# Editing a minibinder against HupF

The target is the hydrogenase assembly protein HupF from Ktedonobacterales.

Target sequence: MSKQQCHRNDEHCITCSDEAWPGRILTIDSEAGLAIVQAEQADEEAEVDITLLDQIEPGTQVLVHGGVAISTLEDVLE

Starting binder: MKDLIKLYIKRLRKLARKVKKKKKKKKKKGDDEGVIKTIENILDSLDDIEKETESGKASPSELIERIIRLLNKLKKIIKQD

Here is the predicted structure of the unmutated complex.
Amino acid sequence: MSKQQCHRNDEHCITCSDEAWPGRILTIDSEAGLAIVQAEQADEEAEVDITLLDQIEPGTQVLVHGGVAISTLEDVLE
Amino acid sequence: MKDLIKLYIKRLRKLARKVKKKKKKKKKKGDDEGVIKTIENILDSLDDIEKETESGKASPSELIERIIRLLNKLKKIIKQD
Repeated sequence: MSKQQCHRNDEHCITCSDEAWPGRILTIDSEAGLAIVQAEQADEEAEVDITLLDQIEPGTQVLVHGGVAISTLEDVLE
Repeated sequence: MKDLIKLYIKRLRKLARKVKKKKKKKKKKGDDEGVIKTIENILDSLDDIEKETESGKASPSELIERIIRLLNKLKKIIKQD
């Protein structure tokens, strides 16, 4: 059973992987704790839980894992 | 995966401490005693997860599952006001 669990091009789908990926926030729904995030390394957008982040605005670069924004890239790089 | 777990823990601690501080400002009402204890238990569980991450004993997916459960618990506390 080697092999292939990927029947769509999901390994090329960075938002579906178990790895964290960098994204940029397009829109924010602070009431829902959600944002639409554009992946920086792919032509994909995802709806992402931003509950863990504070005082962010559209254009902010974030690190996303499992549908959750876990840090801004600025905080990670410090 | 260790780096990812550490980021989750860092952020969840920050959020839990913020929520705890906000609840303590309203401490005149006894309703908040149980909530503050729950937040403290979340922080203790994060400490346990951090130790298990450093030791390498538990699987990363198991540790992330536990973290997500703590996040959901904290989200419920935030929404109860």

All structures and binding effects described here come from computation, not from measurement.

## 1. Candidate I64L

The I64L variant shows essentially unchanged predicted binding. Binder position 64, in helix 3, rests against target His65 with either isoleucine or leucine, so this contact seems indifferent to where the side chain branches. The starting design stays.

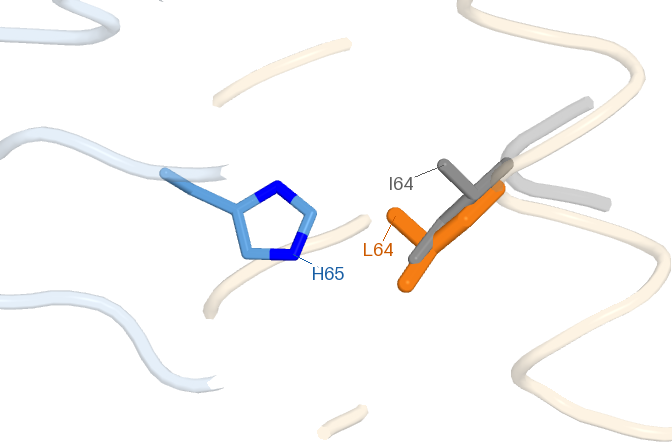
I64L beside target His65, with the old side chain gray, the new one orange and the target's residues blue. Dashes in these pictures mark polar contacts in a single prediction; the text goes by what most predictions agree on, which may be fewer bonds.

## 2. Candidate L63N

The L63N variant is predicted to be neither a better nor a worse binder than the starting design. Neither side chain at this helix 3 position keeps contact with the target, which may explain the tolerance. Binder Leu15 gains a contact with target Leu52, to no evident benefit, and the edit is dropped.

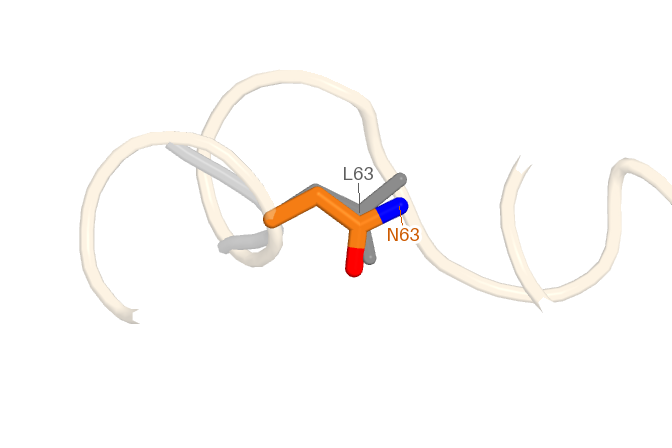
L63N, with no target residue near enough to draw.

## 3. Candidate L4W

With L4W, the binder is expected to bind far less readily. Binder Leu4, in helix 1, lies against target His65 and Ile70, whereas the tryptophan variant cannot be placed reliably on the target. The indole ring is probably too bulky for this spot, and leucine stays.

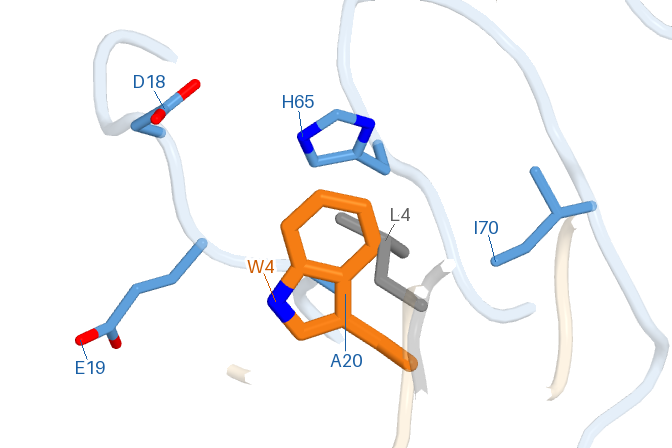
L4W among target Asp18, Glu19, Ala20, His65 and Ile70.

## 4. Candidate R11E, K18R

The variant with R11E and K18R is predicted to bind much worse. In helix 1, binder Arg11 touches target Leu52, hydrogen-bonds to Ser71 and the Ile70 backbone, and forms a salt bridge with Asp75. Binder Lys18 pairs with target Asp54.

After the edits, no dependable complex emerges. Repulsion between the new glutamate and target Asp75 is plausible, though this candidate cannot separate the two edits. Neither is kept.

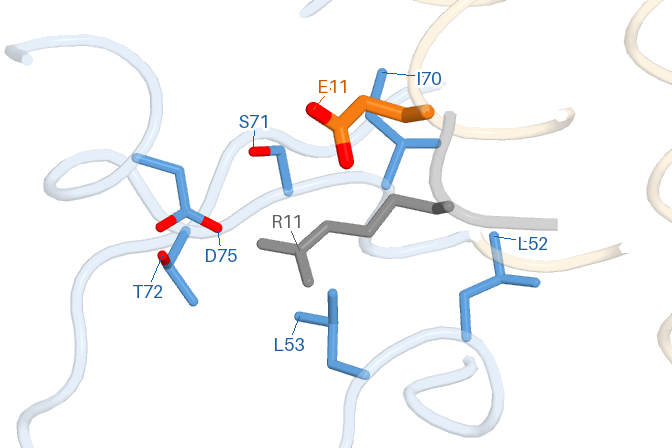
R11E near target Leu52, Ile70, Ser71 and Asp75.

## 5. Candidate R11Q

The R11Q variant shows improved predicted binding. Glutamine gives up arginine's links to target Ser71 and Asp75, but keeps the Leu52 contact and the hydrogen bond to the Ile70 backbone, and now also nestles against Ile70. A shorter, neutral side chain may suit this largely nonpolar patch while still satisfying the backbone. This becomes the best design so far.

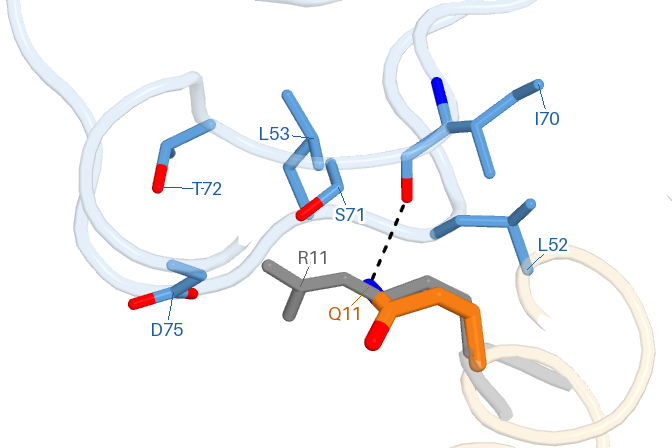
R11Q near target Leu52, Ile70, Ser71 and Asp75.

## 6. Candidate K18R, G30K, T53H

With K18R, G30K and T53H, the modelled variant looks like a better binder than the best design so far. Binder Arg18 preserves the salt bridge to target Asp54 and adds close contact with that residue, as its broad guanidinium group is well shaped to do.

Binder positions 30 and 53, in helix 2, have no lasting target contact before or after. Arginine is therefore the likeliest contributor, but its effect is not isolated. All three edits are carried forward.

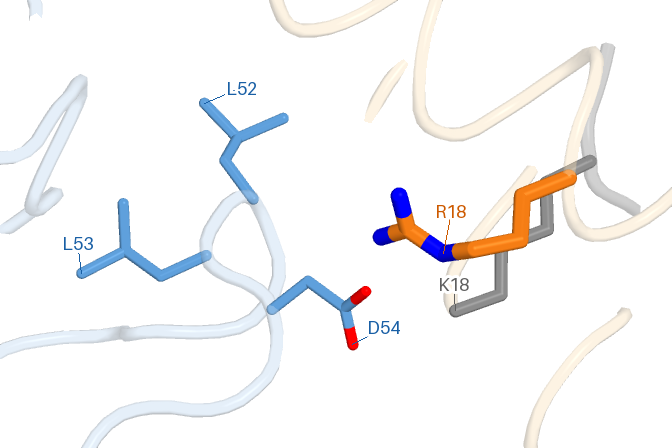
K18R beside target Leu52, Leu53 and Asp54.

## 7. Candidate Q80N

With Q80N, the binder is expected to bind about as before. Neither amide at this helix 3 position engages the target, so shortening the side chain presumably matters little. Glutamine stays.

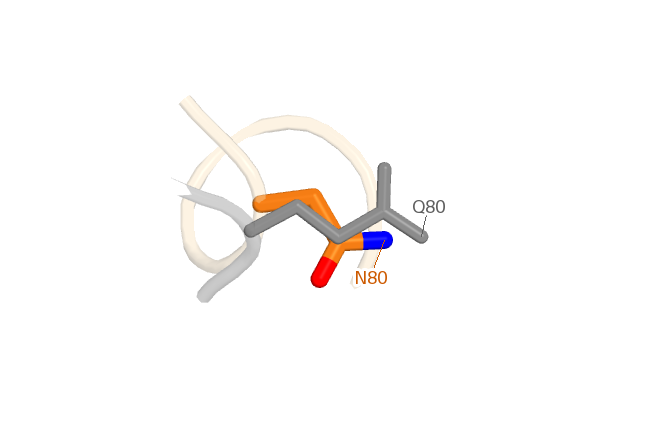
Q80N, with no target residue within drawing range.

## 8. Candidate L7M

The L7M variant is predicted to bind worse. Binder Leu7, in helix 1, touches target Ile70 and Ser71, while methionine reaches target Leu63 and Ile70. Binder Gln11 also loses its hydrogen bond to the target backbone. The longer, more flexible side chain may fit this surface less well, and it is not kept.

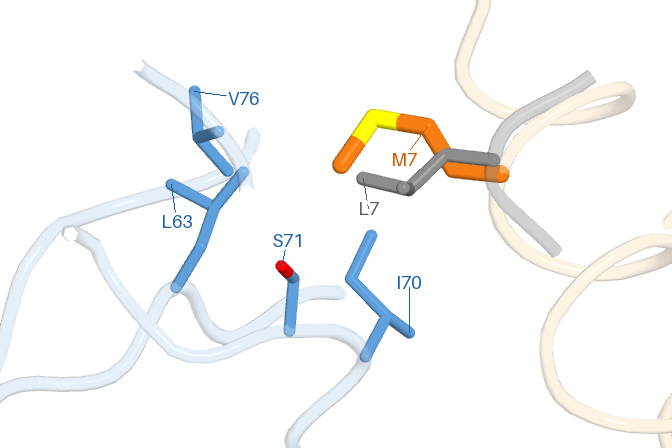
L7M among target Leu63, Ile70, Ser71 and Val76.

## 9. Candidate L4H, L12I

The variant with L4H and L12I shows sharply reduced predicted binding. In helix 1, binder His4 still meets target Ile70 but trades His65 for Ala20, while binder position 12 touches target Leu52 either way. Binder Ile64 also parts from target His65. Poorer packing around that histidine may be the cause, although neither edit is tested alone. Both are dropped.

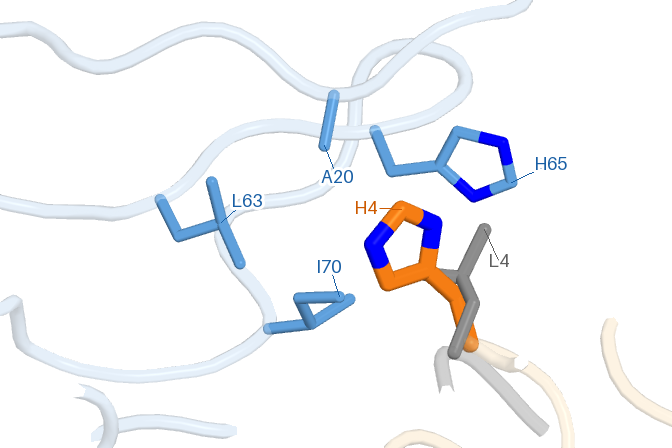
L4H among target Ala20, Leu63, His65 and Ile70.

## 10. Candidate K2R, Q11G, L71T

With K2R, Q11G and L71T, the modelled variant looks like a far worse binder than the best design so far, and its placement on the target is uncertain. Beforehand, the binder's loop residue Lys2 has no stable partner, its Gln11 meets target Leu52 and Ile70, and its Leu71, in helix 3, covers target Thr51, Leu52 and Val68.

Glycine removes a side chain and tends to loosen helices, while threonine offers less nonpolar surface than leucine. Either could contribute. None of the edits is kept.

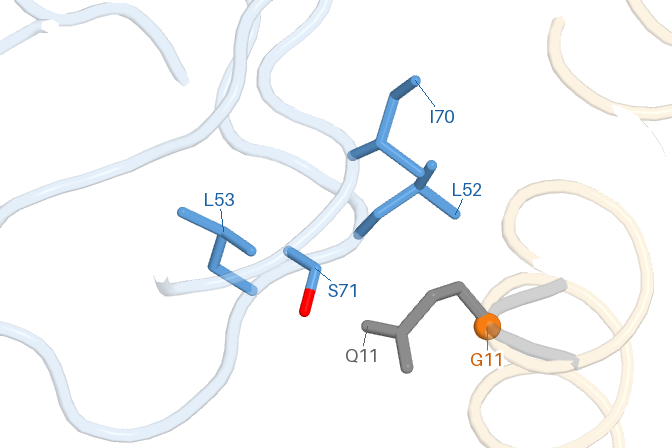
Q11G laid onto the earlier design's pose, near target Leu52, Leu53, Ile70 and Ser71.

## 11. Candidate K2R

With K2R alone, the binder is expected to bind much as before. Neither lysine nor arginine holds on to the target from this loop, and lysine stays. The result suggests that the previous candidate's loss comes from Q11G, L71T or both.

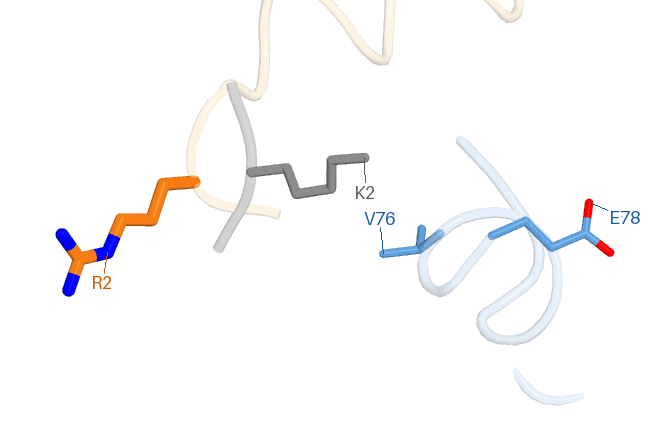
K2R near target Val76 and Glu78.

## 12. Candidate M1I, L71Y

The variant with M1I and L71Y is predicted to bind worse. The binder's first residue goes from grazing target Ala20 to leaning on Val76. Binder Tyr71 retains the contacts with target Thr51, Leu52 and Val68, and also touches and hydrogen-bonds to Asp49. These added contacts do not explain the decline, and both edits are dropped.

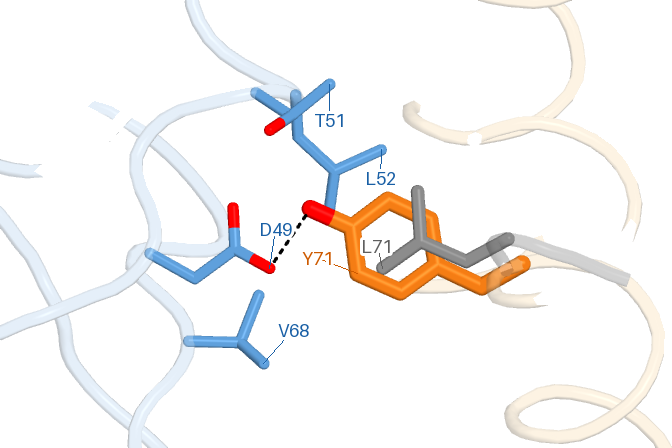
L71Y among target Asp49, Thr51, Leu52 and Val68.

## 13. Candidate R18T, I64L

The variant with R18T and I64L shows greatly reduced predicted binding, with no convincing bound arrangement. Before the edits, binder Arg18 pairs with target Asp54 and binder Ile64 touches target His65. Since I64L alone is tolerated in the starting design, suspicion falls on threonine, which is short, uncharged and unable to form the salt bridge. Neither edit is kept.

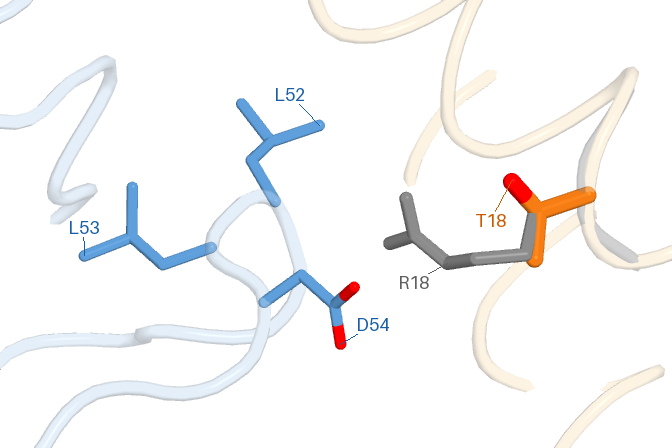
R18T laid onto the earlier design's pose, beside target Leu52, Leu53 and Asp54.

## 14. Candidate K2L, K23L

With K2L and K23L, the modelled variant looks like a better binder than the best design so far. Binder Leu2 settles against target Leu63, a hydrophobic contact that neither lysine nor arginine makes, although binder Leu4 loses touch with target Ile70. Binder position 23, in helix 1, remains outside the interface. The new leucine pairing is a reasonable explanation, but the edits are only tested together. Both are carried forward.

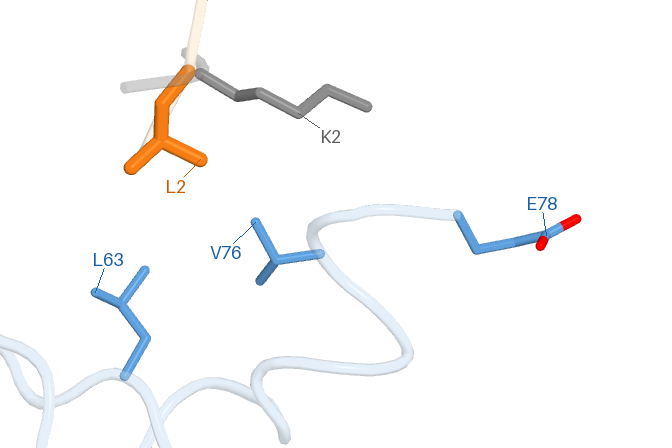
K2L near target Leu63, Val76 and Glu78.

## 15. Candidate Y8I

With Y8I, the binder is expected to bind far less readily. Binder Tyr8, in helix 1, lies against target Leu52, His65 and Ile70, and hydrogen-bonds to both the side chain and backbone of His65. Isoleucine has neither the ring nor the hydroxyl, which probably explains why the variant finds no well-defined position on the target. Tyrosine stays.

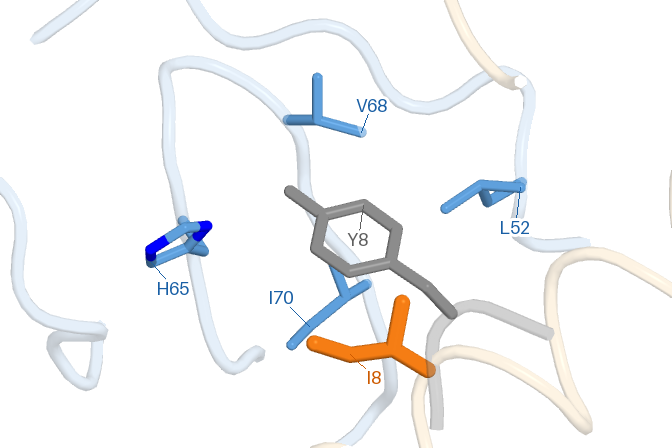
Y8I among target Leu52, His65, Val68 and Ile70.

## 16. Candidate L7I, L74M

The variant with L7I and L74M is predicted to bind better. Binder Ile7 keeps the contact with target Ile70 but not Ser71, and binder position 74, in helix 3, has no persistent target contact with either side chain.

Elsewhere, binder Lys14 gains a salt bridge to target Asp75. However, binder Gln11 loses its packing and hydrogen bond with target Ile70, and binder Leu71 leaves target Val68. The new charge pair may help, but these mixed changes do not settle the cause. Both edits are carried forward.

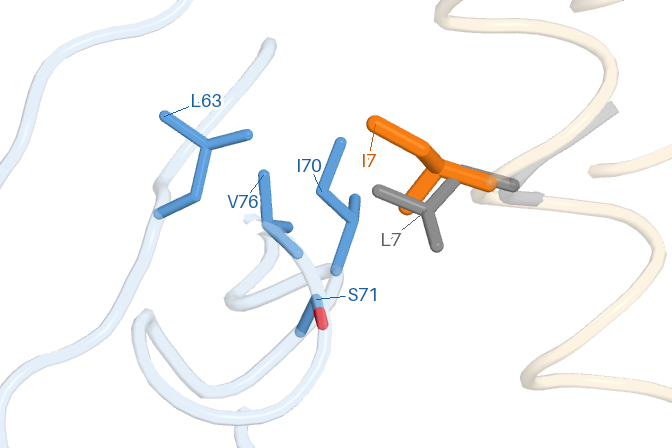
L7I among target Leu63, Ile70, Ser71 and Val76.

## 17. Candidate K28E

The K28E variant shows little change in predicted binding. This binder loop position stays clear of the target with either charge, which probably explains why the reversal is tolerated. Binder Leu15 gains a contact with target Thr51 without clear benefit, and the edit is dropped.

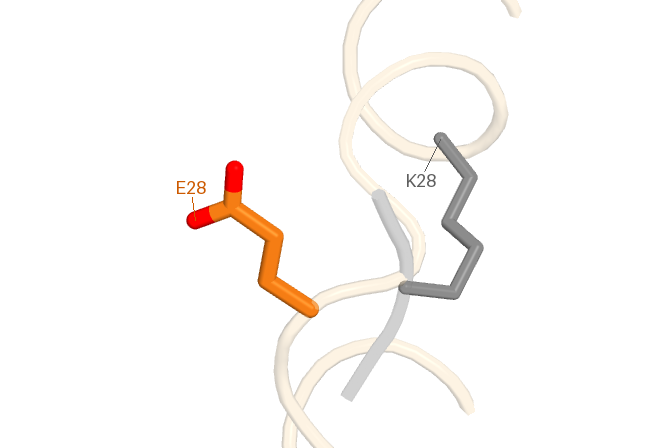
K28E, with no target residue close enough to show.

## 18. Candidate L4M, L15V

With L4M and L15V, the modelled variant looks like a much worse binder than the best design so far. In helix 1, binder Met4 keeps the contact with target His65 and adds Ala20. Binder Val15 sits against target Leu52, where leucine only brushes Thr51 and Leu52, and binder Tyr8 also gains contact with Leu52. The contacts do not account for so large a loss. Both leucines stay.

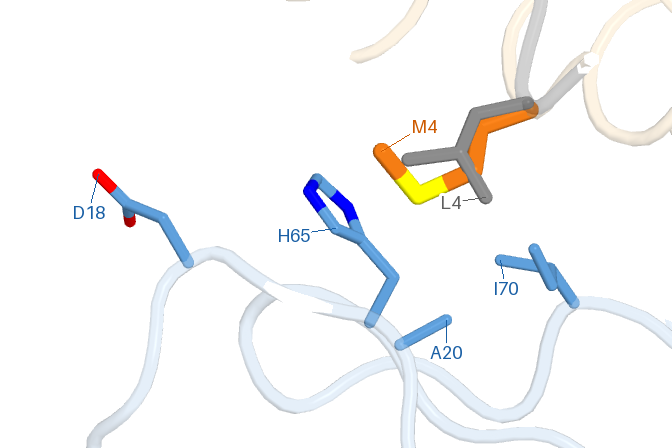
L4M among target Asp18, Ala20, His65 and Ile70.

## 19. Candidate I68R

With I68R, the binder is expected to bind about as before. Binder Ile68, in helix 3, has no regular target partner, whereas arginine touches target Gly66 and hydrogen-bonds to the backbone of His65 and Gly66. Binder Leu71 exchanges target Thr51 for Val68. The cost of ordering and desolvating arginine may offset its new bonds, and the edit is not kept.

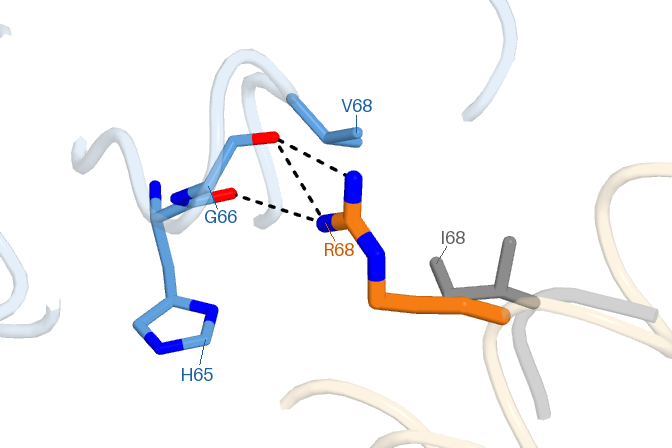
I68R beside target His65, Gly66 and Val68.

## The final design and what HupF wants

The best design overall is candidate 16, which carries K2L, L7I, R11Q, K18R, K23L, G30K, T53H and L74M. It is predicted to bind far better than the starting design, and its interface is modelled with confidence.

Final binder: MLDLIKIYIKQLRKLARRVKKKLKKKKKKKDDEGVIKTIENILDSLDDIEKEHESGKASPSELIERIIRLLNKMKKIIKQD

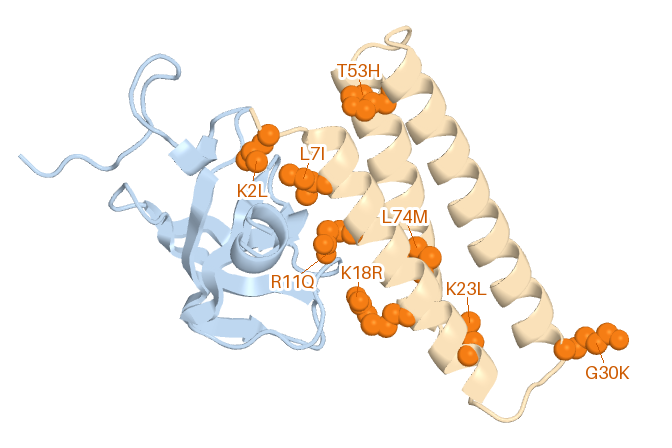
The final complex, with the target pale blue, the binder pale orange and side chains that differ from the start as orange spheres.

The predictions favor a nonpolar binder face over target Thr51, Leu52, Leu63, His65 and Ile70. At its center, binder Tyr8 supplies both an aromatic ring and hydrogen bonds to target His65. Aliphatic side chains surround it: leucine at binder positions 2, 4, 12 and 71, isoleucine at 7, and either at 64.

For polar contacts, the predictions favor neutral glutamine at binder position 11, along with positive charges facing the target's aspartates. Binder Lys14, Arg18 and Lys75 pair with target Asp75, Asp54 and Asp49, respectively.

The clearest things to avoid in the binder are tryptophan at 4, methionine at 7 and isoleucine at 8. Combined edits also argue, less directly, against other replacements of Leu4, glutamate or glycine at 11, threonine at 18, and threonine or tyrosine at 71. Single edits away from the interface change little, and extra contacts alone do not ensure better predicted binding.